# Nanobody edits against a BRCT domain-containing protein from Bacilli

Target sequence: MKDLSQQPIIFTGKLNSLTRLQAQQLAAMLGAFPQTNMNQKIKYVIAGQIEQSMFEILTTKKIKYAETHSVEILNESEFLKWCIWRLQQKNSF

Starting nanobody, numbered sequentially along the chain: QVQLQESGGGLVQPGGSLRLSCAASGLTSNVYLMSWYRQAPGKERELVATTLSVGGVTQYADSVKGRFTISRDNAKNTVSLQMNSLKPEDTAVYYCNLRGPARGRLQEYWGQGTQVTVSS

Computed backbone of the complex, before any changes:
Amino acid sequence: MKDLSQQPIIFTGKLNSLTRLQAQQLAAMLGAFPQTNMNQKIKYVIAGQIEQSMFEILTTKKIKYAETHSVEILNESEFLKWCIWRLQQKNSF
Amino acid sequence: QVQLQESGGGLVQPGGSLRLSCAASGLTSNVYLMSWYRQAPGKERELVATTLSVGGVTQYADSVKGRFTISRDNAKNTVSLQMNSLKPEDTAVYYCNLRGPARGRLQEYWGQGTQVTVSS
């Protein structure tokens, strides 16, 4: 499990069980640093489901950046496991 | 102010079932962790099951996997613990626990506990 505490992270794609706002608020409350724009400080990309349709621009630019810049990619399940682990810590904040 | 109230405890024979419920009131956040802990006489309080208020992620102690199921009803801010195939070792006071952010800090709340006794 990757520890996201004190790490700059960014969300991309559609999360199955959380809105983007809920995910960002949750990450911040648990001690991560959610970002809205990709930048060179980001260490983790949290990748939800990527919608691919003829009517929408793919949201994969963040994933492609991560693959070429040594940024780790986590899925929603891995993110939520970190959230539970953080909330179980007695002095989490 | 957050308050937790457990219900559903009682006396049951080995192999039987019970369903515990925990009702939360006074919540100021929609993101929190709800857990069941238990404490048997002379033992330390131990985590039994936990669930996050958002998402579908749950976790269980190894000793209860496959027998206990935690579930939640977000509309009623209620979490339940279905306990099947009960054993004498499950005898304990069961406590509901809630952890979540308030005013930029993690806050923790406990219920008063409900007794579960598994005995012939």
């Amino acid at each position: 499990m990757k520890d996201l505490s004190q790490q700059p992270i960014i969300f991309t794609g559609k999360l199955n069980s959380l809105t983007r706002l809920q995910a960002q608020q949750l990450a911040a409350m648990l001690g991560a640093f959610p970002q809205t724009n990709m930048n060179q400080k980001i260490k983790y990309v949290i990748a939800g489901q990527i919608e691919q349709s003829m009517f929408e621009i793919l949201t994969t630019k963040k994933i492609k950046y991560a693959e070429t810049h040594s940024v780790e990619i986590l899925n929603e399940s891995e993110f939520l496991k970190w959230c539970i682990w953080r909330l179980q810590q007695k002095n989490s904040f | 102010q957050v308050q937790l109230q457990e219900s559903g405890g009682g006396l049951v024979q080995p192999g039987g079932s019970l369903r515990l419920s925990c009702a939360a009131s006074g919540l100021t956040s929609n993101v929190y962790l709800m857990s069941w802990y238990r404490q048997a006489p002379g033992k330390e309080r131990e985590l039994v099951a936990t669930t996050l208020s958002v998402g579908g992620v749950t976790q269980y102690a190894d000793s209860v996997k496959g027998r206990f199921t935690i579930s939640r009803d977000n509309a009623k801010n209620t979490v339940s613990l279905q306990m099947n195939s009960l054993k004498p070792e499950d005898t304990a006071v069961y406590y509901c626990n809630l952890r979540g952010p308030a005013r930029g800090r993690l806050q923790e709340y406990w219920g008063q506990g409900t007794q579960v006794t598994v005995s012939s």

All structures and outcomes here are computational predictions, not measurements.

## CDR1 and CDR2 near target L26, I84 and Q88

The first variant, Q59H, ranks worse than the starting nanobody. Q59, in the binder's CDR2, hydrogen-bonds to target Q88. With histidine there, the model cannot place the nanobody reliably, so whether that bond matters is unclear.

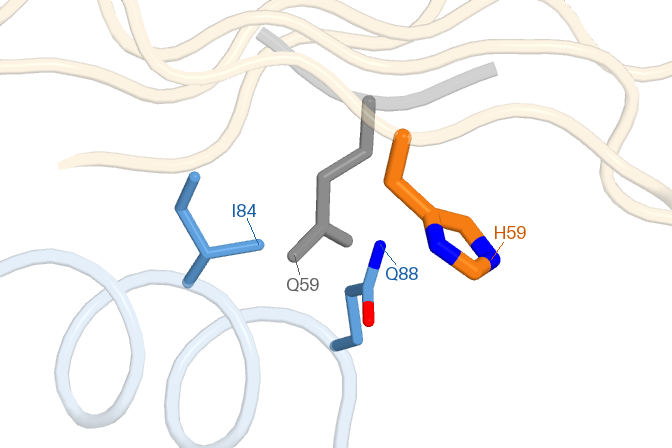
Q59H beside target I84 and Q88, with the old side chain in gray, the new one in orange and target residues in blue. Each close-up shows one of several predicted models, with close polar atoms joined by dashes; the text goes by what most predictions agree on, which may be fewer bonds.

V31T+L33F is also predicted to bind worse. In CDR1, V31 rests against target L26, and L33 against target I84 and L87. The variant has no dependable pose. A hydroxyl facing leucine or a ring crowding the helix could each be responsible.

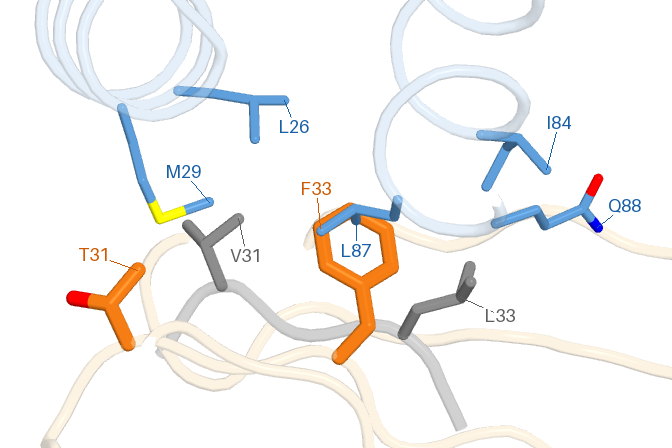
V31T and L33F with target L26, M29, I84, L87 and Q88.

Q59T ranks level with the parent sequence, which stays unchanged. The shorter threonine only grazes target Q88. The hydrogen bond therefore seems dispensable, and histidine's trouble probably lies in something else, perhaps its ring.

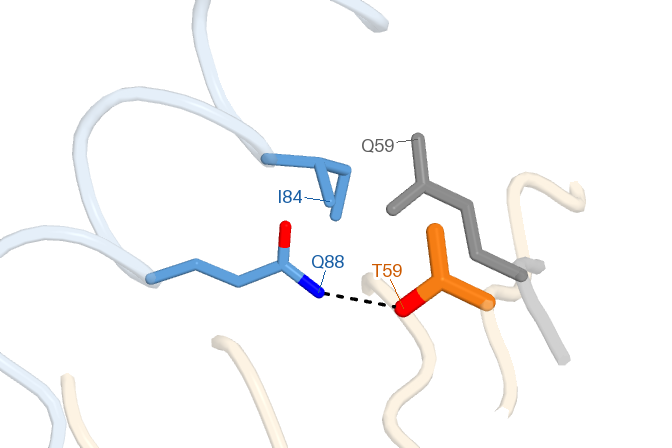
Q59T near target I84 and Q88.

## CDR2 and CDR3 near target L18 and F93

V54I+L106V scores above the starting design and becomes the parent sequence. In CDR2, I54 keeps valine's contact with target L18 and extends to target Q22. In CDR3, the smaller V106 gives up target L87 but holds target F93. Elsewhere, binder L33 reaches target Q88, while binder P101 meets target F93 and binder G104 makes a backbone-to-backbone hydrogen bond with it. Either the added reach or a resettled CDR3 could explain the gain.

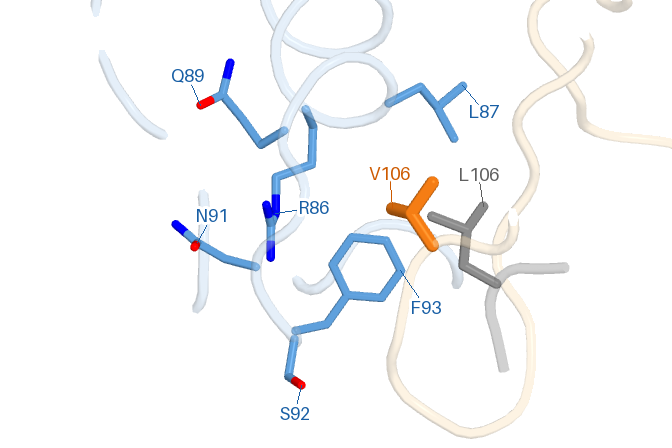
L106V with target R86, L87, Q89, N91, S92 and F93.

## The helix around target L87 and the loop at S17

L33T+R99P is far less likely to bind, by the model. In the parent sequence both binder residues lie against target L87 and Q88, and R99, in CDR3, hydrogen-bonds to the backbone of target L87, Q88 and Q89. Proline cannot donate those bonds, and threonine brings polarity next to target I84. No trustworthy pose emerges, and either edit may contribute.

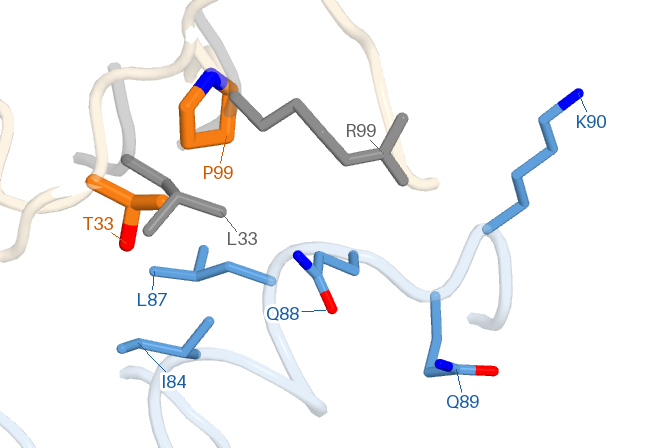
R99P and L33T laid onto the earlier pose, with target I84 and L87 through K90.

L33V+G55N likewise ranks far worse, and its placement is uncertain. Valine shortens the binder side chain facing target I84, L87 and Q88. Asparagine replaces a CDR2 glycine whose backbone hydrogen-bonds to target S17. This pair alone cannot tell us which matters more.

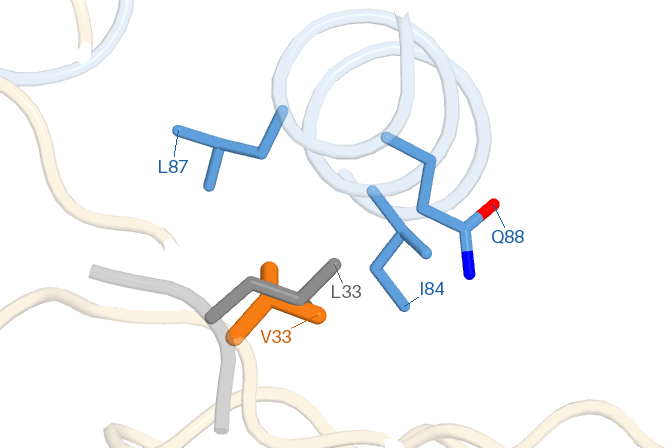
L33V facing target I84, L87 and Q88.

On its own, G55Q scores below the parent sequence. The model finds no convincing pose, so the fate of the bond to target S17 is unknown. Glycine permits close approach and unusual backbone angles, and I suspect the loop needs one or both.

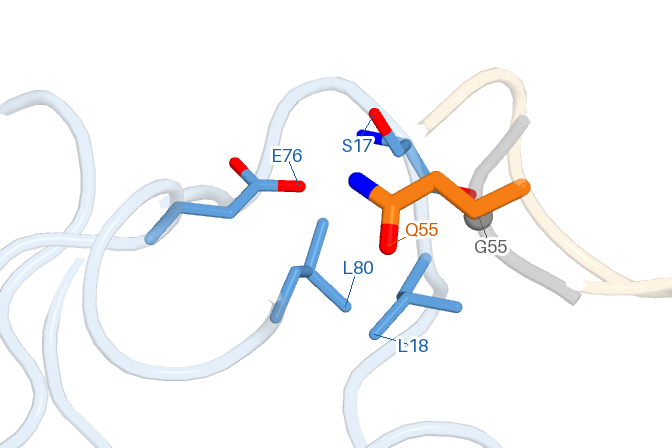
G55Q laid onto the earlier pose, with target S17, L18, E76 and L80.

L52A+P101I is predicted to bind worse. Binder L52, in CDR2, touches target I84, and P101, in CDR3, sits against target M29, L30 and F93. Alanine removes nonpolar surface, while isoleucine exchanges proline's ring for a branched chain. With two edits and an unresolved pose, the cause stays open.

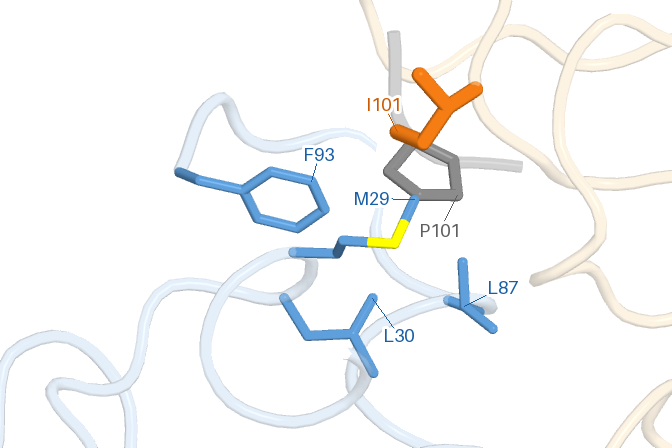
P101I laid onto the earlier pose, with target M29, L30, L87 and F93.

With L33M+R99I the nanobody again ranks worse. Methionine keeps position 33 hydrophobic beside target I84 and L87, but isoleucine has no side-chain donors for the target backbone that R99 engages. That loss is a plausible cause, although the model offers no reliable pose to check it against.

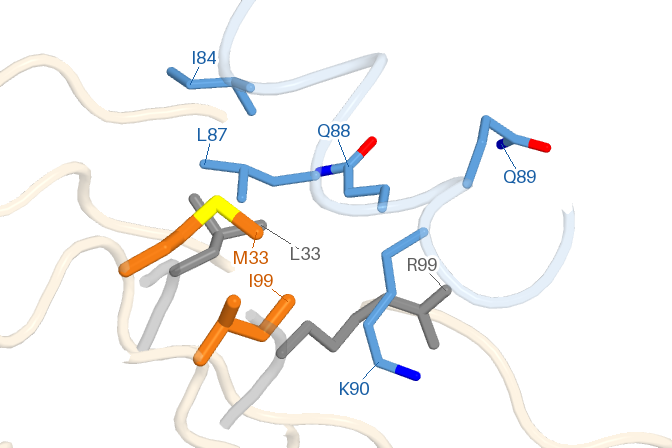
R99I and L33M with target I84 and L87 through K90.

## CDR2 along target S17 and L80

G56T scores about the same as the parent sequence and is not kept. Binder G56 has no consistent partner, whereas T56 forms a backbone-to-backbone hydrogen bond with target S17. Meanwhile binder V31 loses target L26 and binder L33 loses target Q88, so the changes may cancel.

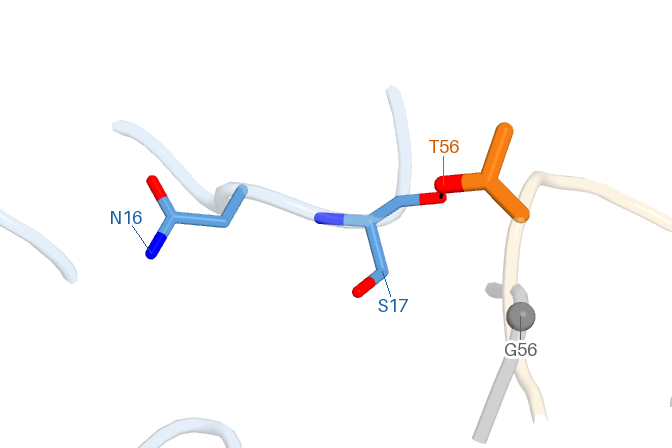
G56T beside target N16 and S17.

V57I is predicted to bind better and joins the parent sequence. Binder V57 already lies against target L80 and I84. Isoleucine keeps both and adds target K81, suggesting that one extra carbon covers this helix face more fully while preserving valine's branched shape.

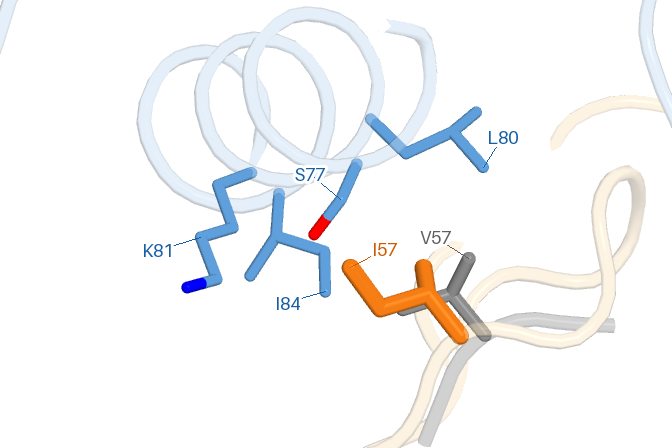
V57I against target S77, L80, K81 and I84.

## CDR1 and CDR3 between target M29 and the C-terminal tail

R99E scores far below the parent sequence and yields no credible pose. Binder R99 hydrogen-bonds to the backbone of target L87, Q88 and Q89, where a helix ends. The exposed carbonyls at a helix's C-terminus suit a positive donor, so glutamate probably both forfeits the bonds and is repelled.

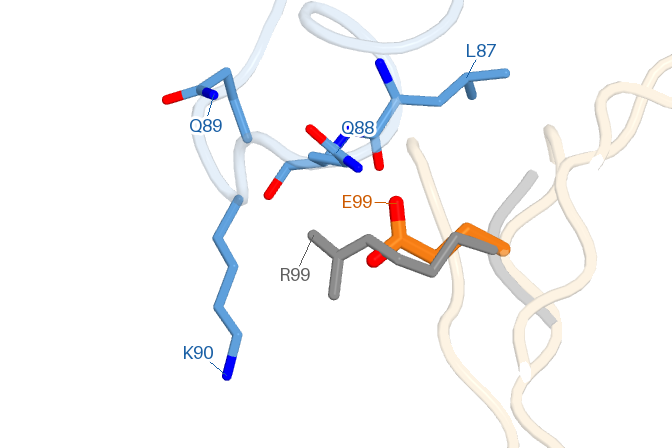
R99E laid onto the earlier pose, with target L87, Q88, Q89 and K90.

S29G+L33V leaves the ranking essentially unchanged and is not carried forward. Binder S29, in CDR1, only brushes target M29, and glycine has no lasting contact. V33 retains target I84 and L87 but drops Q88. Binder L52 picks up target I84 and binder P101 picks up target M29 and L87, while R99 loses its bond to target L87. Valine is tolerable here, which points toward G55N in the earlier L33V+G55N, although the parent sequence differs.

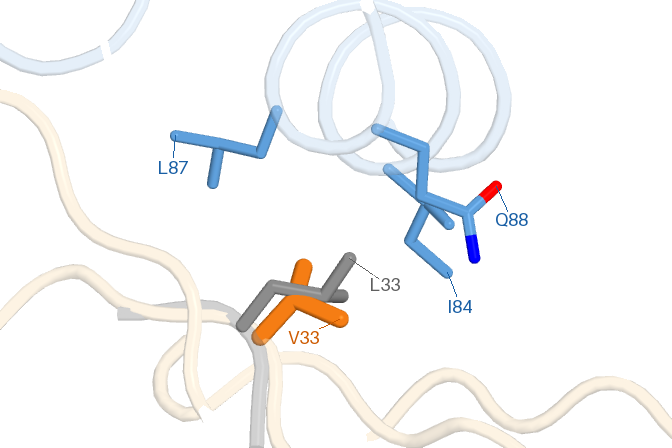
L33V with target I84, L87 and Q88.

R99I alone is less likely to bind, by the model. Isoleucine leans against target L87 but makes none of arginine's hydrogen bonds. Binder L52 and P101 gain target I84 and M29 respectively, and the backbone of binder G104 bonds to target S92. These additions apparently cannot replace the arginine.

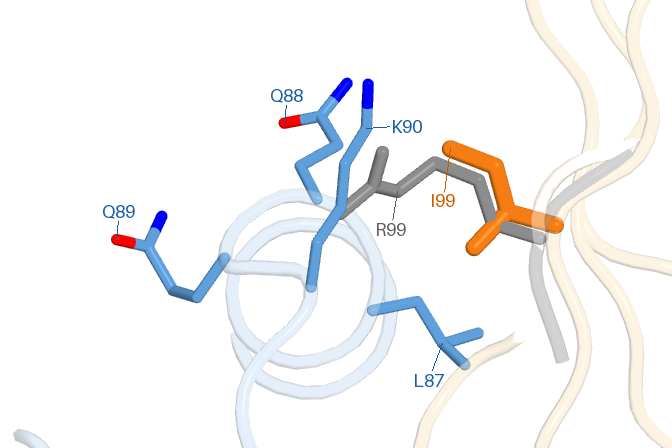
R99I beside target L87, Q88, Q89 and K90.

V31L+R105L ranks worse than the parent sequence. Binder L31 keeps valine's contacts with target L26 and M29 and adds L30, but binder I54 loses target L26. In CDR3, R105 skims target S92 and F93, whereas leucine finds no regular partner. These small shifts do not clearly explain the decline or assign it to either edit.

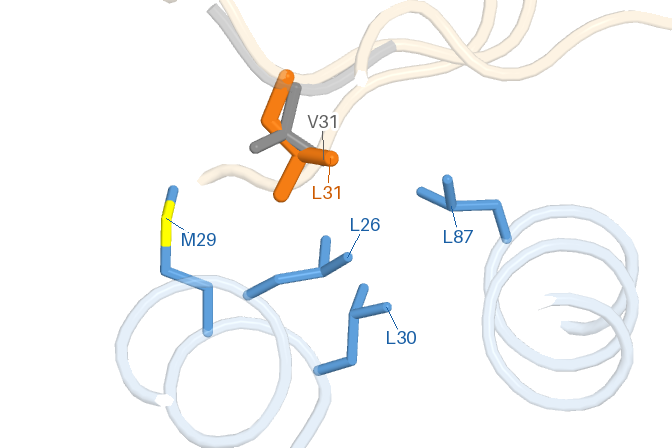
V31L with target L26, M29, L30 and L87.

P101M scores above the parent sequence and is carried forward. Here binder P101 rests on target F93, whereas methionine reaches target M29, L30, R86 and L87, bridging two helical segments. CDR3 also changes partners: G104 and V106 let go of target F93, while R105 lies against target N91 and the V106 backbone hydrogen-bonds to it. A long, flexible, nonpolar chain seems to suit this site, and may reach where the isoleucine of L52A+P101I could not.

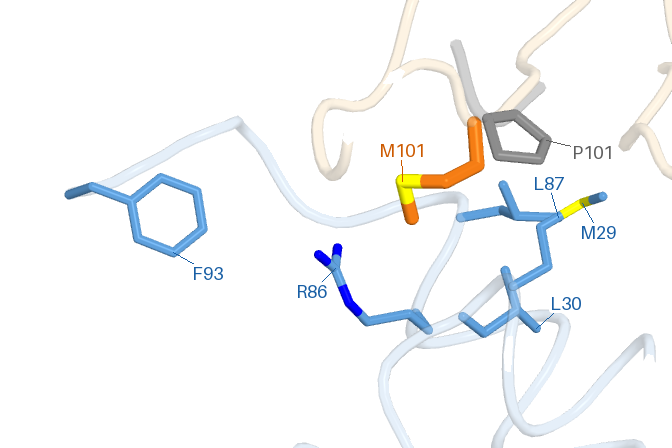
P101M among target M29, L30, R86, L87 and F93.

V31F is more likely to bind, by the model, and enters the parent sequence. Binder F31 preserves the contacts with target L26 and M29 and extends to Q25, although binder I54 loses target L26. Leucine at 31 accompanied that same loss, so it is unlikely to be decisive. The broad ring probably covers this helix surface better than valine does.

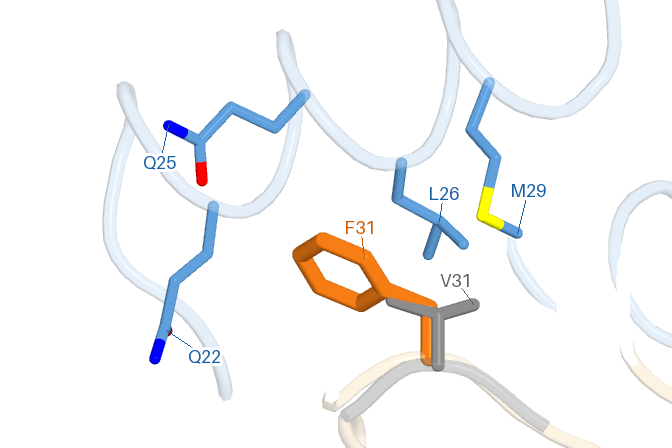
V31F against target Q22, Q25, L26 and M29.

R99K is predicted to bind worse. Lysine keeps the positive charge and the contact with target Q88, but arginine's hydrogen bonds to the backbone of target L87 and Q89 disappear. Binder M101 also loses target R86. Charge alone seems insufficient, as the guanidinium group can span several acceptors in a way that lysine's amine does not here.

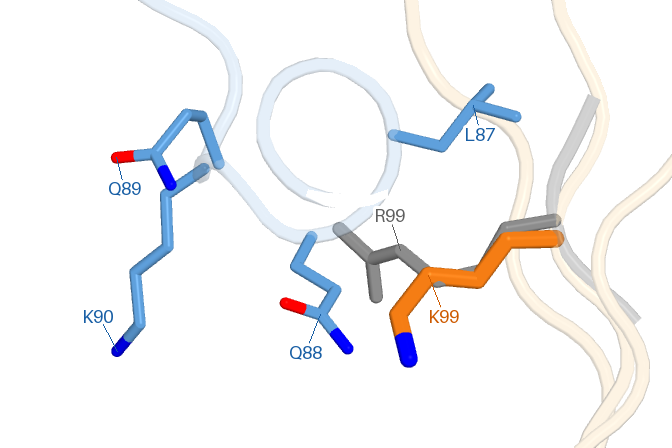
R99K beside target L87, Q88, Q89 and K90.

## CDR2 between target L26 and I84

L52W ranks far worse than the parent sequence. Binder L52 makes only glancing contact with target L26, L80, C83, I84 and L87, and tryptophan presses against all but L80. Binder F31 gains target Q22, and binder Q59 hydrogen-bonds to target Q88. However, the binder's I54 loses target Q22, I57 loses target K81, and G55 loses its bond to target S17. The large ring probably levers the rest of CDR2 out of position.

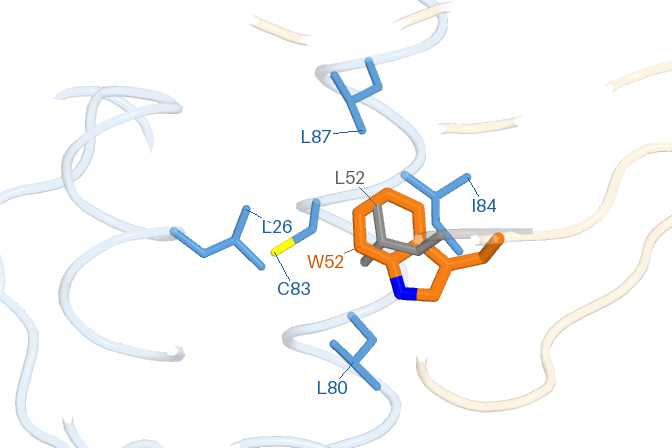
L52W among target L26, L80, C83, I84 and L87.

## What the target wants from a binder

The best design carries V31F+V54I+V57I+P101M+L106V. It ranks far better than the starting nanobody, and the model has moderate confidence in its interface.

Final sequence: QVQLQESGGGLVQPGGSLRLSCAASGLTSNFYLMSWYRQAPGKERELVATTLSIGGITQYADSVKGRFTISRDNAKNTVSLQMNSLKPEDTAVYYCNLRGMARGRVQEYWGQGTQVTVSS

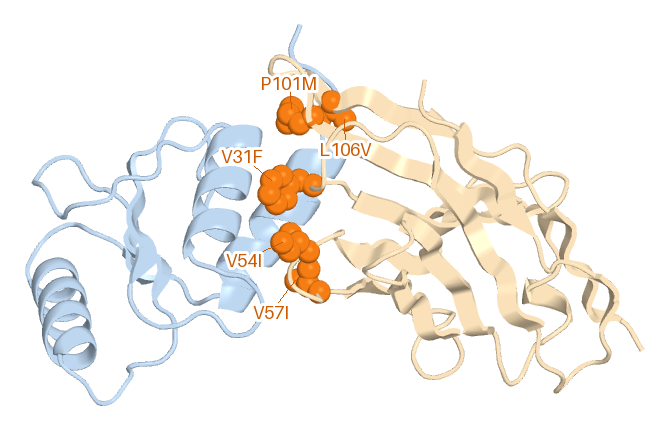
The final complex, with the target in pale blue, the binder in pale orange and the side chains that differ from the start as orange spheres.

The predictions favor nonpolar side chains fitted closely to the target's helices. On the binder, that means an aromatic F31 over target Q25, L26 and M29, a branched I57 along target L80, K81 and I84, and a flexible M101 between target M29, L30, R86 and L87. Binder L33 covers target I84, L87 and Q88, where valine also appears tolerable. I54, against target L18 and Q22, and V106, whose backbone bonds to target N91, are supported only as a pair.

Two polar anchors are favored as well: arginine at binder 99 for the backbone at the target's helix end, and glycine at binder 55 for its backbone bond to target S17. Binder 56 and 59 each accept threonine without benefit.

The predictions argue against replacing R99, especially with an acid but even with lysine, and against glutamine at 55, histidine at 59 or tryptophan at 52. Added bulk appears to help where it extends an existing contact and leaves the hold of the neighboring loop residues largely intact.